The starting design is an antibody Fv that sits against a DUF6894 domain-containing protein from Alphaproteobacteria, using mainly the second and third binding loops (CDRs) of its heavy chain (HC) and the third of its light chain (LC).

Target sequence: MPRFFFDIDDGLRFTFDDDGQALPDRAAARNMAISVLPPLARDVLPDGDRHAVSVVIRNEEGEAIFRAVLELVAEWLD

Starting design: VH: QVQLVQSGAEVKKPGASVKVSCKAFGYTLDKSIVHWVRQAPGQGLEWVGWILFVIGVKNYAQKFQGRVTMTRDTSISTAYMELSRLRSDDTAVYYCARADLDDYFRIIWGQGTMVTVSS VL: DIQMTQSPSSVSASVGDRVTIACRASESISYRLNWYQQRPGKAPQLLIYAVSNLESGVPSRFSGSGSGTDFTLTINSLQPEDFATYYCQQGGFSRLTFGGGTKLEIK

This is the structural model for those sequences.
């Protein structure tokens, strides 16, 4: 099984994945990356009107092959 | 019923390393973040770091950067914490604590592992 | 990082007393505040999650309240088994941050 590496940026800390995870294909890696974004966002987003959490998947060659971002932008309209 | 069982007590000399295990029974750690927290004798609780079990991503408290390594083996639902270059002030009970990705308020704690560092 | 300040650090009380323990966050933590009880030689046990929700099996004499930065654990009609150390805690997927603890001793 190919190995995928998940780098996470929650706006407070960047986490580089040097271990990786063996997964069947890039669709499985994509689904896994997306699954961790909502819990991470829930933990950090109350800290203001603009915040983003992101995950980047790298392949075995170190190339970024996928990015997902959850972003909150909030503003008063009056 | 979910239960976290940790490895047994350790006695180490300064400069050595210790590796503590935390195995889940009655539940997989697939949707879990595993925290490690320590408590020196007579002191409060101190966060060491976490590992996101499903993908192995980690985050360490700055105090432990460079000395701690957190790993996991998904095939046996086990998380590990290794602390190197031990000092006498690392003497503490080390707890693993599991939070569910879907309900992270409800944290389940292991029984603790006493690590004693003495000459 | 968020600092959790817990007070008092210790309290002496008698069975039947009402005890109040305070926890203050250095910045707003919304509803992300838990309370734990720790008996000597045991792991911490969850009492209250998300400010005011009692964990299963926790007696109704325990209650939690607060919002934003100021939170309170109240024990009504103290029982002999309640003499322990209590911690507040914030966080979930980010780091866990704990108050310094409150040791509840029998008078």

All structures and effects on binding here come from computation, not from experiment. Numbering runs sequentially along each chain, and residues marked HC or LC belong to the binder.

In CDR-H2, HC Leu52, Val54, Ile55 and Val57 cover a hydrophobic patch formed by target Phe6, Ile8, Met32 and Val36. Around it, HC Lys58 forms a salt bridge with target Asp19, while HC Asn59 and Arg72 hydrogen-bond to target Arg13 and Gln21, respectively. HC Leu101, HC Tyr104, LC Phe93 and LC Ser94 meet the helical stretch bearing target Pro39, Arg42 and Asp43. Each mutant is built on and compared with the best design so far, the incumbent.

What happens on changing HC glycine 56 to leucine, HC lysine 58 to leucine, LC glycine 91 to tyrosine and LC serine 94 to alanine?

Prediction: The modelled interface deteriorates, and the starting design stays. The mutant cannot be placed reliably, but leucine cannot keep the salt bridge from HC Lys58 to target Asp19. Bulky replacements for the glycines may also strain the loops.

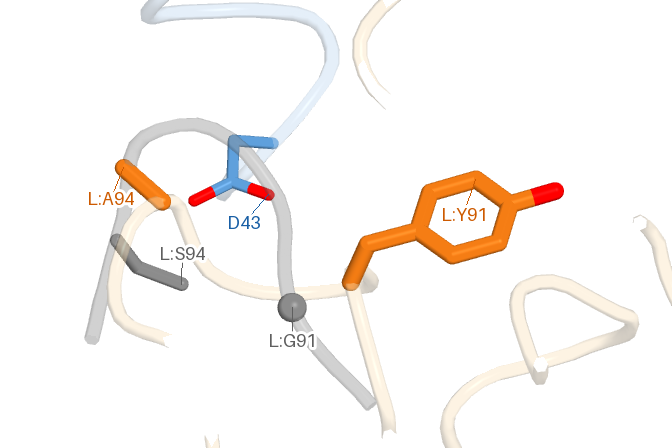
LC serine 94 to alanine and glycine 91 to tyrosine are overlaid on the earlier pose near target Asp43, with old side chains gray, new ones orange and target residues blue. The close-ups each come from a single predicted structure, whose polar contacts are dashed; the discussion ignores those that don't recur across predictions.

How does a mutant with HC valine 54 to arginine and HC valine 57 to lysine fare?

Prediction: It comes out behind in the prediction, with an uncertain pose. HC Val54 rests on target Met32, and HC Val57 on target Phe6, Ile8, Thr15 and Asp17. Long, charged side chains probably suit this largely nonpolar surface poorly.

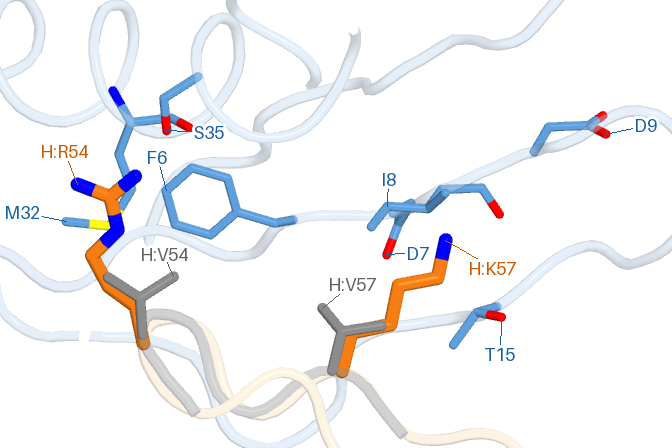
HC valine 54 to arginine and valine 57 to lysine are overlaid on the earlier pose near target Phe6, Ile8 and Met32.

What is the effect of HC isoleucine 55 to leucine with HC aspartate 102 to glutamate?

Prediction: The modelled interface improves, and this mutant becomes the incumbent. HC Leu55 keeps the contacts with target Phe6 and Met32 and also reaches Val36, perhaps because leucine branches farther from the backbone. HC Glu102 makes a backbone hydrogen bond with target Arg42, which aspartate only grazed, and HC Asn59 gains a hydrogen bond to target Thr15. Either substitution could be responsible.

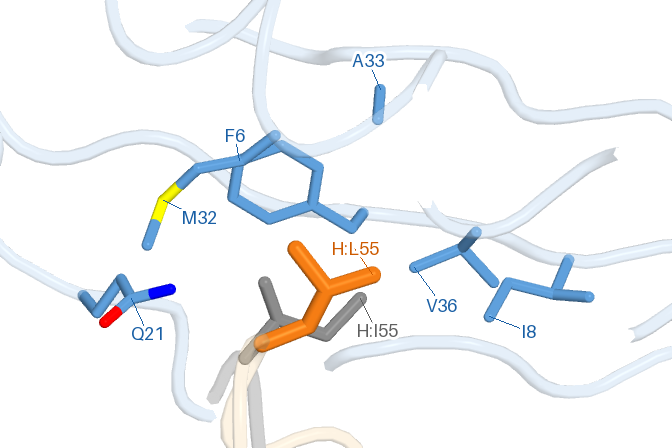
HC isoleucine 55 to leucine is shown with target Phe6, Met32 and Val36.

What follows from HC glycine 56 to aspartate, HC tyrosine 104 to phenylalanine, LC serine 28 to alanine and LC serine 94 to glycine?

Prediction: The set is predicted to be very damaging, and no dependable pose emerges. HC Tyr104, which lies against target Asp43, loses its hydroxyl, while HC Gly56, beside target Gln21, gains a charge and loses backbone freedom. Either might matter more than the serines, which only brush the target.

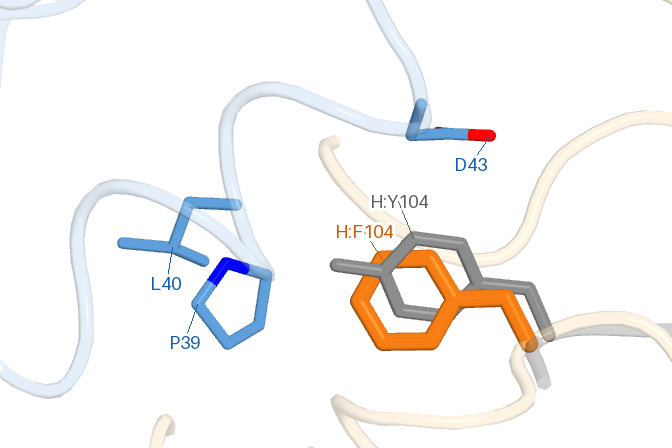
HC tyrosine 104 to phenylalanine appears beside target Pro39, Leu40 and Asp43.

How does the complex respond to LC arginine 32 to alanine and LC phenylalanine 93 to asparagine?

Prediction: The pair is predicted to destabilize it greatly. In the incumbent, LC Arg32 forms a salt bridge with target Asp43, and LC Phe93 lies on target Leu40 and Asp43. The new contacts are uncertain, but removing both the charge and the ring plausibly loosens the hold on this helix.

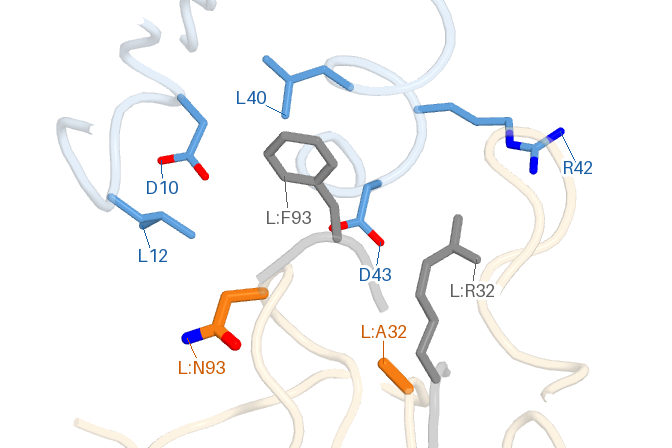
LC arginine 32 to alanine and phenylalanine 93 to asparagine are laid onto the earlier pose by target Leu40, Arg42 and Asp43.

What about HC leucine 55 to histidine with LC arginine 95 to tyrosine?

Prediction: The predicted effect is strongly negative, with no trustworthy placement. Removing the positive LC Arg95 from beside target Arg13 should ease repulsion, so the likelier culprit is the polar histidine facing target Phe6, Met32 and Val36.

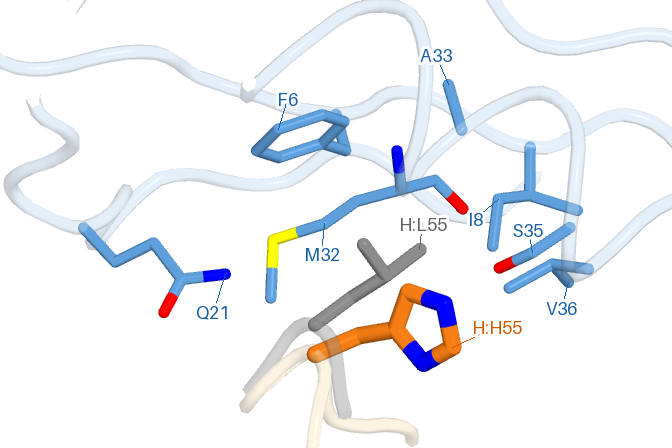
HC leucine 55 to histidine is overlaid on the earlier pose among target Phe6, Met32 and Val36.

Where do HC leucine 55 to tyrosine and LC isoleucine 29 to leucine leave the design?

Prediction: It comes out far behind in the prediction. LC Ile29 hardly reaches target Asp47, whereas HC Leu55 is seated in the hydrophobic patch. Tyrosine may be too large for that seat, although the pose is too uncertain to confirm it.

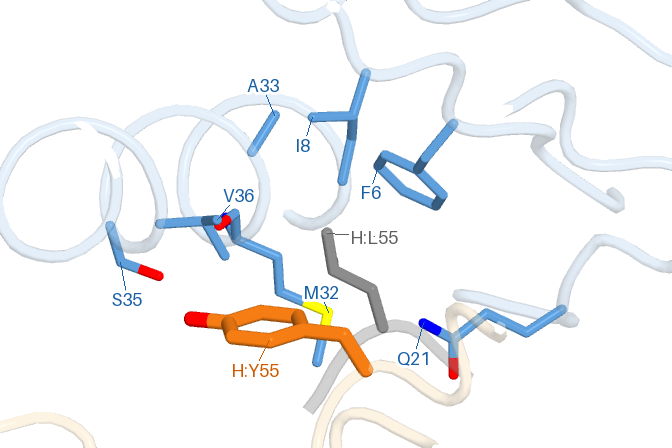
HC leucine 55 to tyrosine is laid onto the earlier pose near target Phe6, Met32 and Val36.

What results from HC glycine 56 to aspartate with LC arginine 32 to tyrosine?

Prediction: The modelled interface deteriorates sharply, leaving the binding geometry unresolved. Tyrosine cannot replace the charge that LC Arg32 offers target Asp43. Aspartate at HC 56 also recurs in a much poorer mutant, suggesting that it fits badly beside target Gln21.

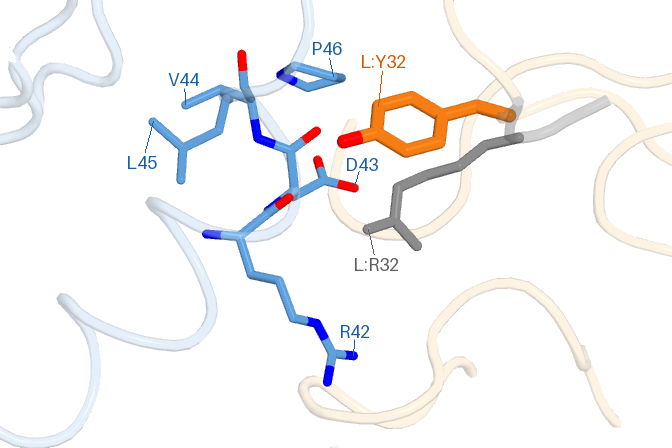
LC arginine 32 to tyrosine is overlaid on the earlier pose beside target Arg42, Asp43 and Pro46.

How does HC leucine 55 to tyrosine do alongside LC arginine 32 to lysine?

Prediction: The combination is predicted to be damaging. Lysine keeps the positive charge that pairs with target Asp43, so suspicion falls again on tyrosine crowding the hydrophobic patch. Without a reliable pose, this remains an inference.

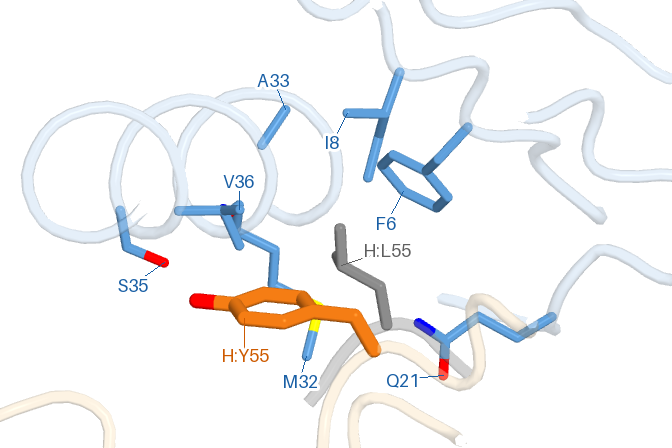
HC leucine 55 to tyrosine is superimposed on the earlier pose with target Phe6, Gln21, Met32 and Val36.

What do HC leucine 55 to isoleucine and HC valine 57 to isoleucine bring?

Prediction: Their predicted effect is negative, and the new contacts cannot be assigned. The first restores a residue that did not reach target Val36 in the starting design, and the second adds bulk against target Phe6 and Ile8. Shape seems to matter here as well as hydrophobicity.

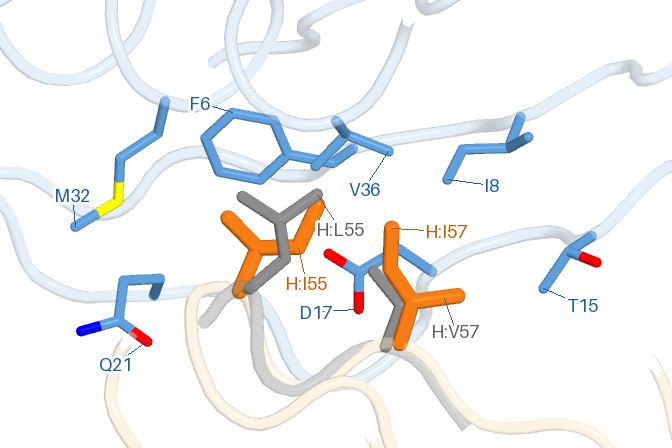
HC leucine 55 to isoleucine and valine 57 to isoleucine are shown with target Phe6, Ile8, Met32 and Val36.

What happens with HC leucine 52 to aspartate, HC tyrosine 104 to arginine, LC serine 28 to arginine and LC serine 30 to tyrosine?

Prediction: These are predicted to destabilize the complex severely, and no clear pose is found. HC Leu52 touches target Val36, HC Tyr104 target Asp43, and LC Ser30 target Pro46, so several sites change at once. A carboxylate beside the nonpolar valine is one plausible cost.

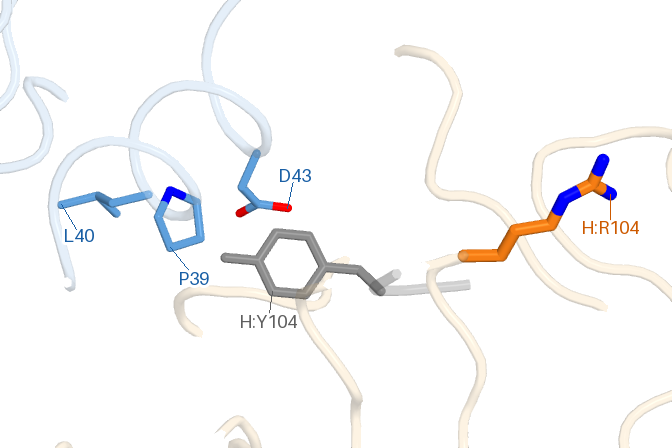
HC tyrosine 104 to arginine is overlaid on the earlier pose by target Pro39, Leu40 and Asp43.

How do HC valine 57 to tyrosine and LC serine 28 to asparagine affect the interface?

Prediction: The modelled interface deteriorates greatly, and the mutant's placement is doubtful. LC Ser28 only skims target Asp47, but HC Val57 fits against target strand residues Phe6 and Ile8, where a large ring probably lacks room.

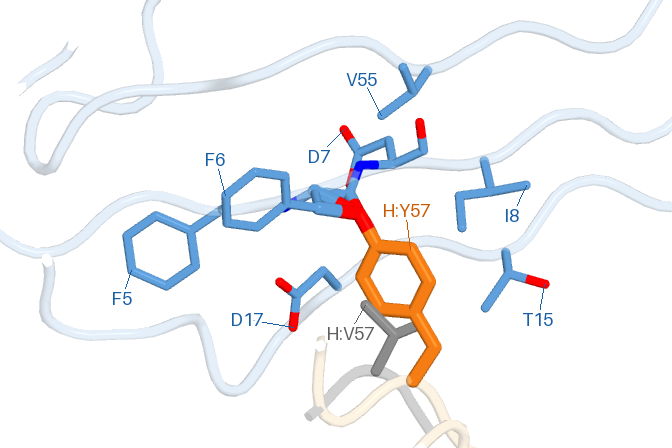
HC valine 57 to tyrosine appears with target Phe6, Ile8, Thr15 and Asp17.

What comes of HC leucine 55 to tyrosine, HC lysine 58 to leucine, LC isoleucine 29 to histidine and LC arginine 32 to histidine?

Prediction: This mutant comes out far behind in the prediction and has no settled pose. Besides putting tyrosine in the hydrophobic patch, it probably forfeits the salt bridges to target Asp19 and Asp43, since leucine is uncharged and histidine mostly so.

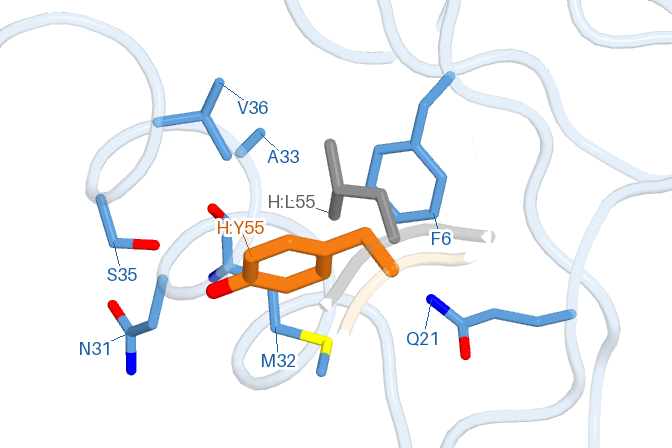
HC leucine 55 to tyrosine is laid onto the earlier pose beside target Phe6, Met32, Ser35 and Val36.

What is the effect of LC phenylalanine 93 to tryptophan with LC arginine 95 to leucine?

Prediction: The pair is predicted to stabilize the complex and is carried forward. LC Trp93 keeps the contacts with target Leu40 and Asp43, extends to Ile8 and hydrogen-bonds to Asp10, as suits a larger ring with an NH donor. LC Leu95 removes a like charge beside target Arg13. Both may contribute. Elsewhere, HC Trp50 now meets target Thr15, while HC Asn59 loses its bond to that residue and HC Leu52 leaves target Val36.

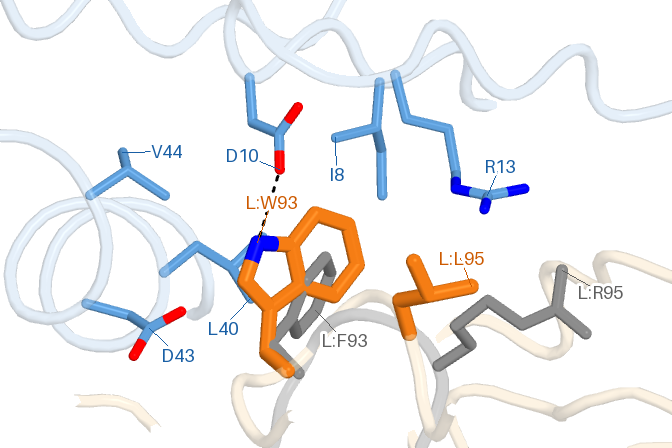
LC phenylalanine 93 to tryptophan and arginine 95 to leucine are shown with target Ile8, Asp10, Arg13, Leu40 and Asp43.

How does HC leucine 55 to histidine fare with LC serine 94 to asparagine?

Prediction: The predicted effect is strongly negative, and the pose is unreliable. Histidine again replaces a nonpolar contact with target Phe6, Met32 and Val36. LC Ser94 now hydrogen-bonds to target Asp10 and makes a backbone hydrogen bond with Arg13, an arrangement that the larger asparagine may upset.

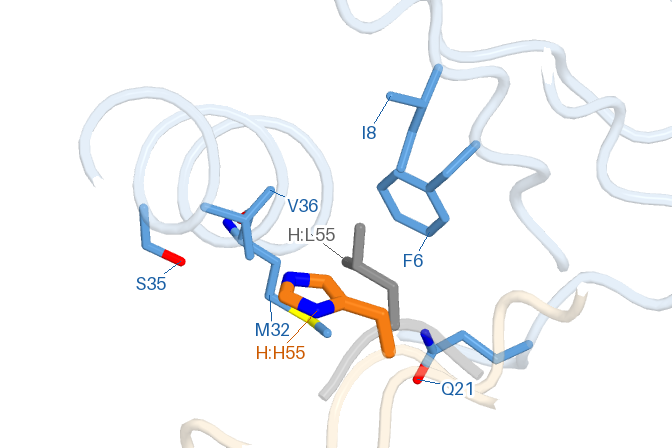
HC leucine 55 to histidine is superimposed on the earlier pose near target Phe6, Met32 and Val36.

What follows from HC valine 54 to isoleucine and HC tyrosine 104 to leucine?

Prediction: Together they are predicted to be advantageous, giving a new incumbent. HC Ile54 makes a backbone hydrogen bond with target Gln21, which valine scarcely touched. HC Leu104 stays against target Asp43 but gives up tyrosine's packing on Pro39 and its hydrogen bonds to the backbone of Pro39 and Leu40. These contacts do not readily explain the gain.

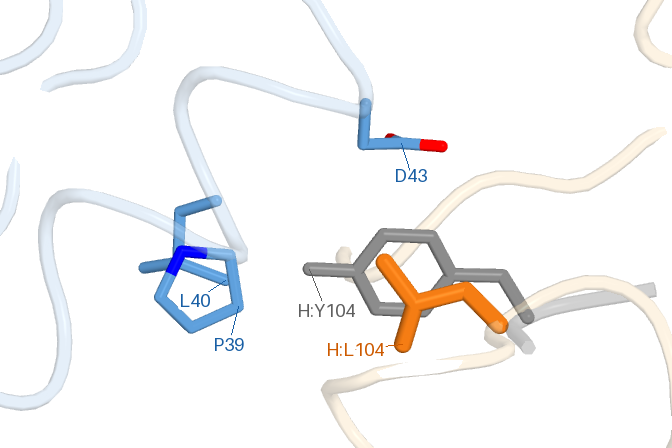
HC tyrosine 104 to leucine is shown beside target Pro39, Leu40 and Asp43.

What about HC phenylalanine 105 to leucine, LC isoleucine 29 to valine, LC arginine 32 to lysine and LC glycine 92 to serine?

Prediction: The mutant comes out ahead in the prediction, and all four substitutions are kept. LC Lys32 preserves what arginine makes at this stage, a salt bridge to target Asp47 and a hydrogen bond to the backbone of Asp43. LC Ser92 lightly touches target Asp10, Leu12 and Val44 as well as Asp43, while HC Leu105 and LC Val29, like their predecessors, make no lasting contact. Elsewhere, HC Trp47 meets target Arg13, and hydrogen bonds form from HC Asn59 to target Thr15 and from LC Ser30 to target Asp47. The benefit may therefore be indirect.

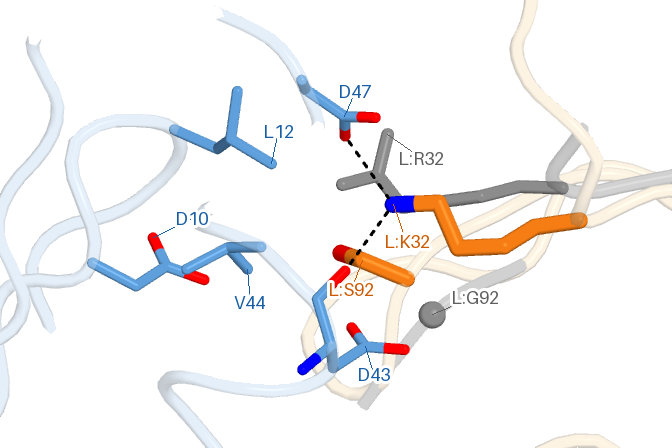
LC arginine 32 to lysine and glycine 92 to serine appear with target Asp10, Leu12, Asp43 and Asp47.

What results from HC leucine 55 to alanine with HC lysine 58 to histidine?

Prediction: The modelled interface deteriorates sharply, so the incumbent stays. HC Ala55 still touches target Met32 but no longer reaches Phe6 or Val36, and HC His58 trades the salt bridge with target Asp19 for a hydrogen bond and packing. The binder shifts, and new contacts, such as a hydrogen bond from HC Tyr60 to target Asp19, apparently fail to compensate.

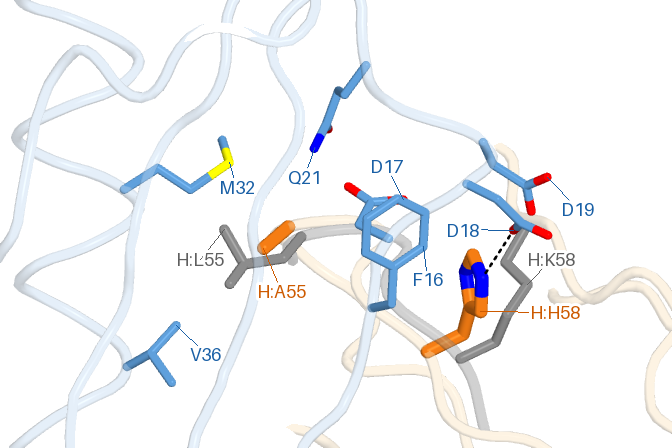
HC leucine 55 to alanine and lysine 58 to histidine are shown with target Asp19, Gln21, Met32 and Val36.

The best design overall carries HC Ile54, Leu55, Glu102, Leu104 and Leu105 with LC Val29, Lys32, Ser92, Trp93 and Leu95. It comes out far ahead of the start in the prediction, and its interface is modelled with confidence.

Final design: VH: QVQLVQSGAEVKKPGASVKVSCKAFGYTLDKSIVHWVRQAPGQGLEWVGWILFILGVKNYAQKFQGRVTMTRDTSISTAYMELSRLRSDDTAVYYCARADLEDLLRIIWGQGTMVTVSS VL: DIQMTQSPSSVSASVGDRVTIACRASESVSYKLNWYQQRPGKAPQLLIYAVSNLESGVPSRFSGSGSGTDFTLTINSLQPEDFATYYCQQGSWSLLTFGGGTKLEIK

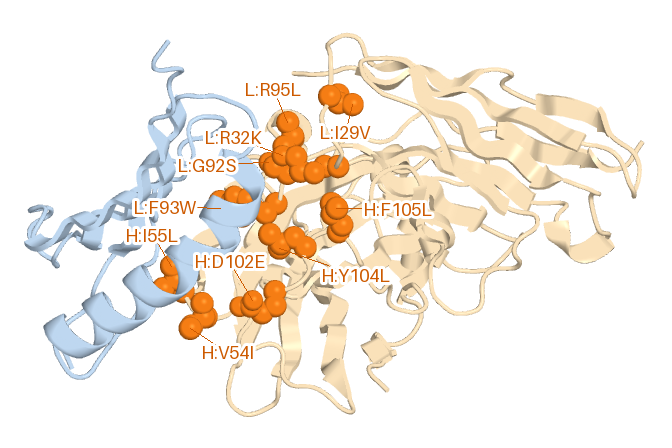
The whole final complex shows the target in pale blue, the binder in pale orange and side chains that differ from the start as orange spheres.

Against this target, the predictions favor closely fitted aliphatic side chains on the patch around target Phe6, Met32 and Val36, namely leucine at HC 55 and valine at HC 57. They also favor tryptophan at LC 93, spanning target Ile8, Asp10, Leu40 and Asp43. Around these anchors, the preferred design offers positive charges at HC 58 and LC 32 for target Asp19 and Asp47, small hydrogen-bonding residues at HC 59, LC 30 and LC 94, and an uncharged LC 95 beside target Arg13. HC Leu101, Glu102 and Leu104 line the target helix, with no apparent need for a ring at HC 104.

The predictions disfavor mutants with histidine, tyrosine or alanine at HC 55, larger residues at HC 57, charges on the hydrophobic patch, replacement of HC Gly56, or loss of the positive charge at HC 58 or LC 32. Because every mutant combines substitutions, each preference is an inference, best supported where it recurs, as at HC 55.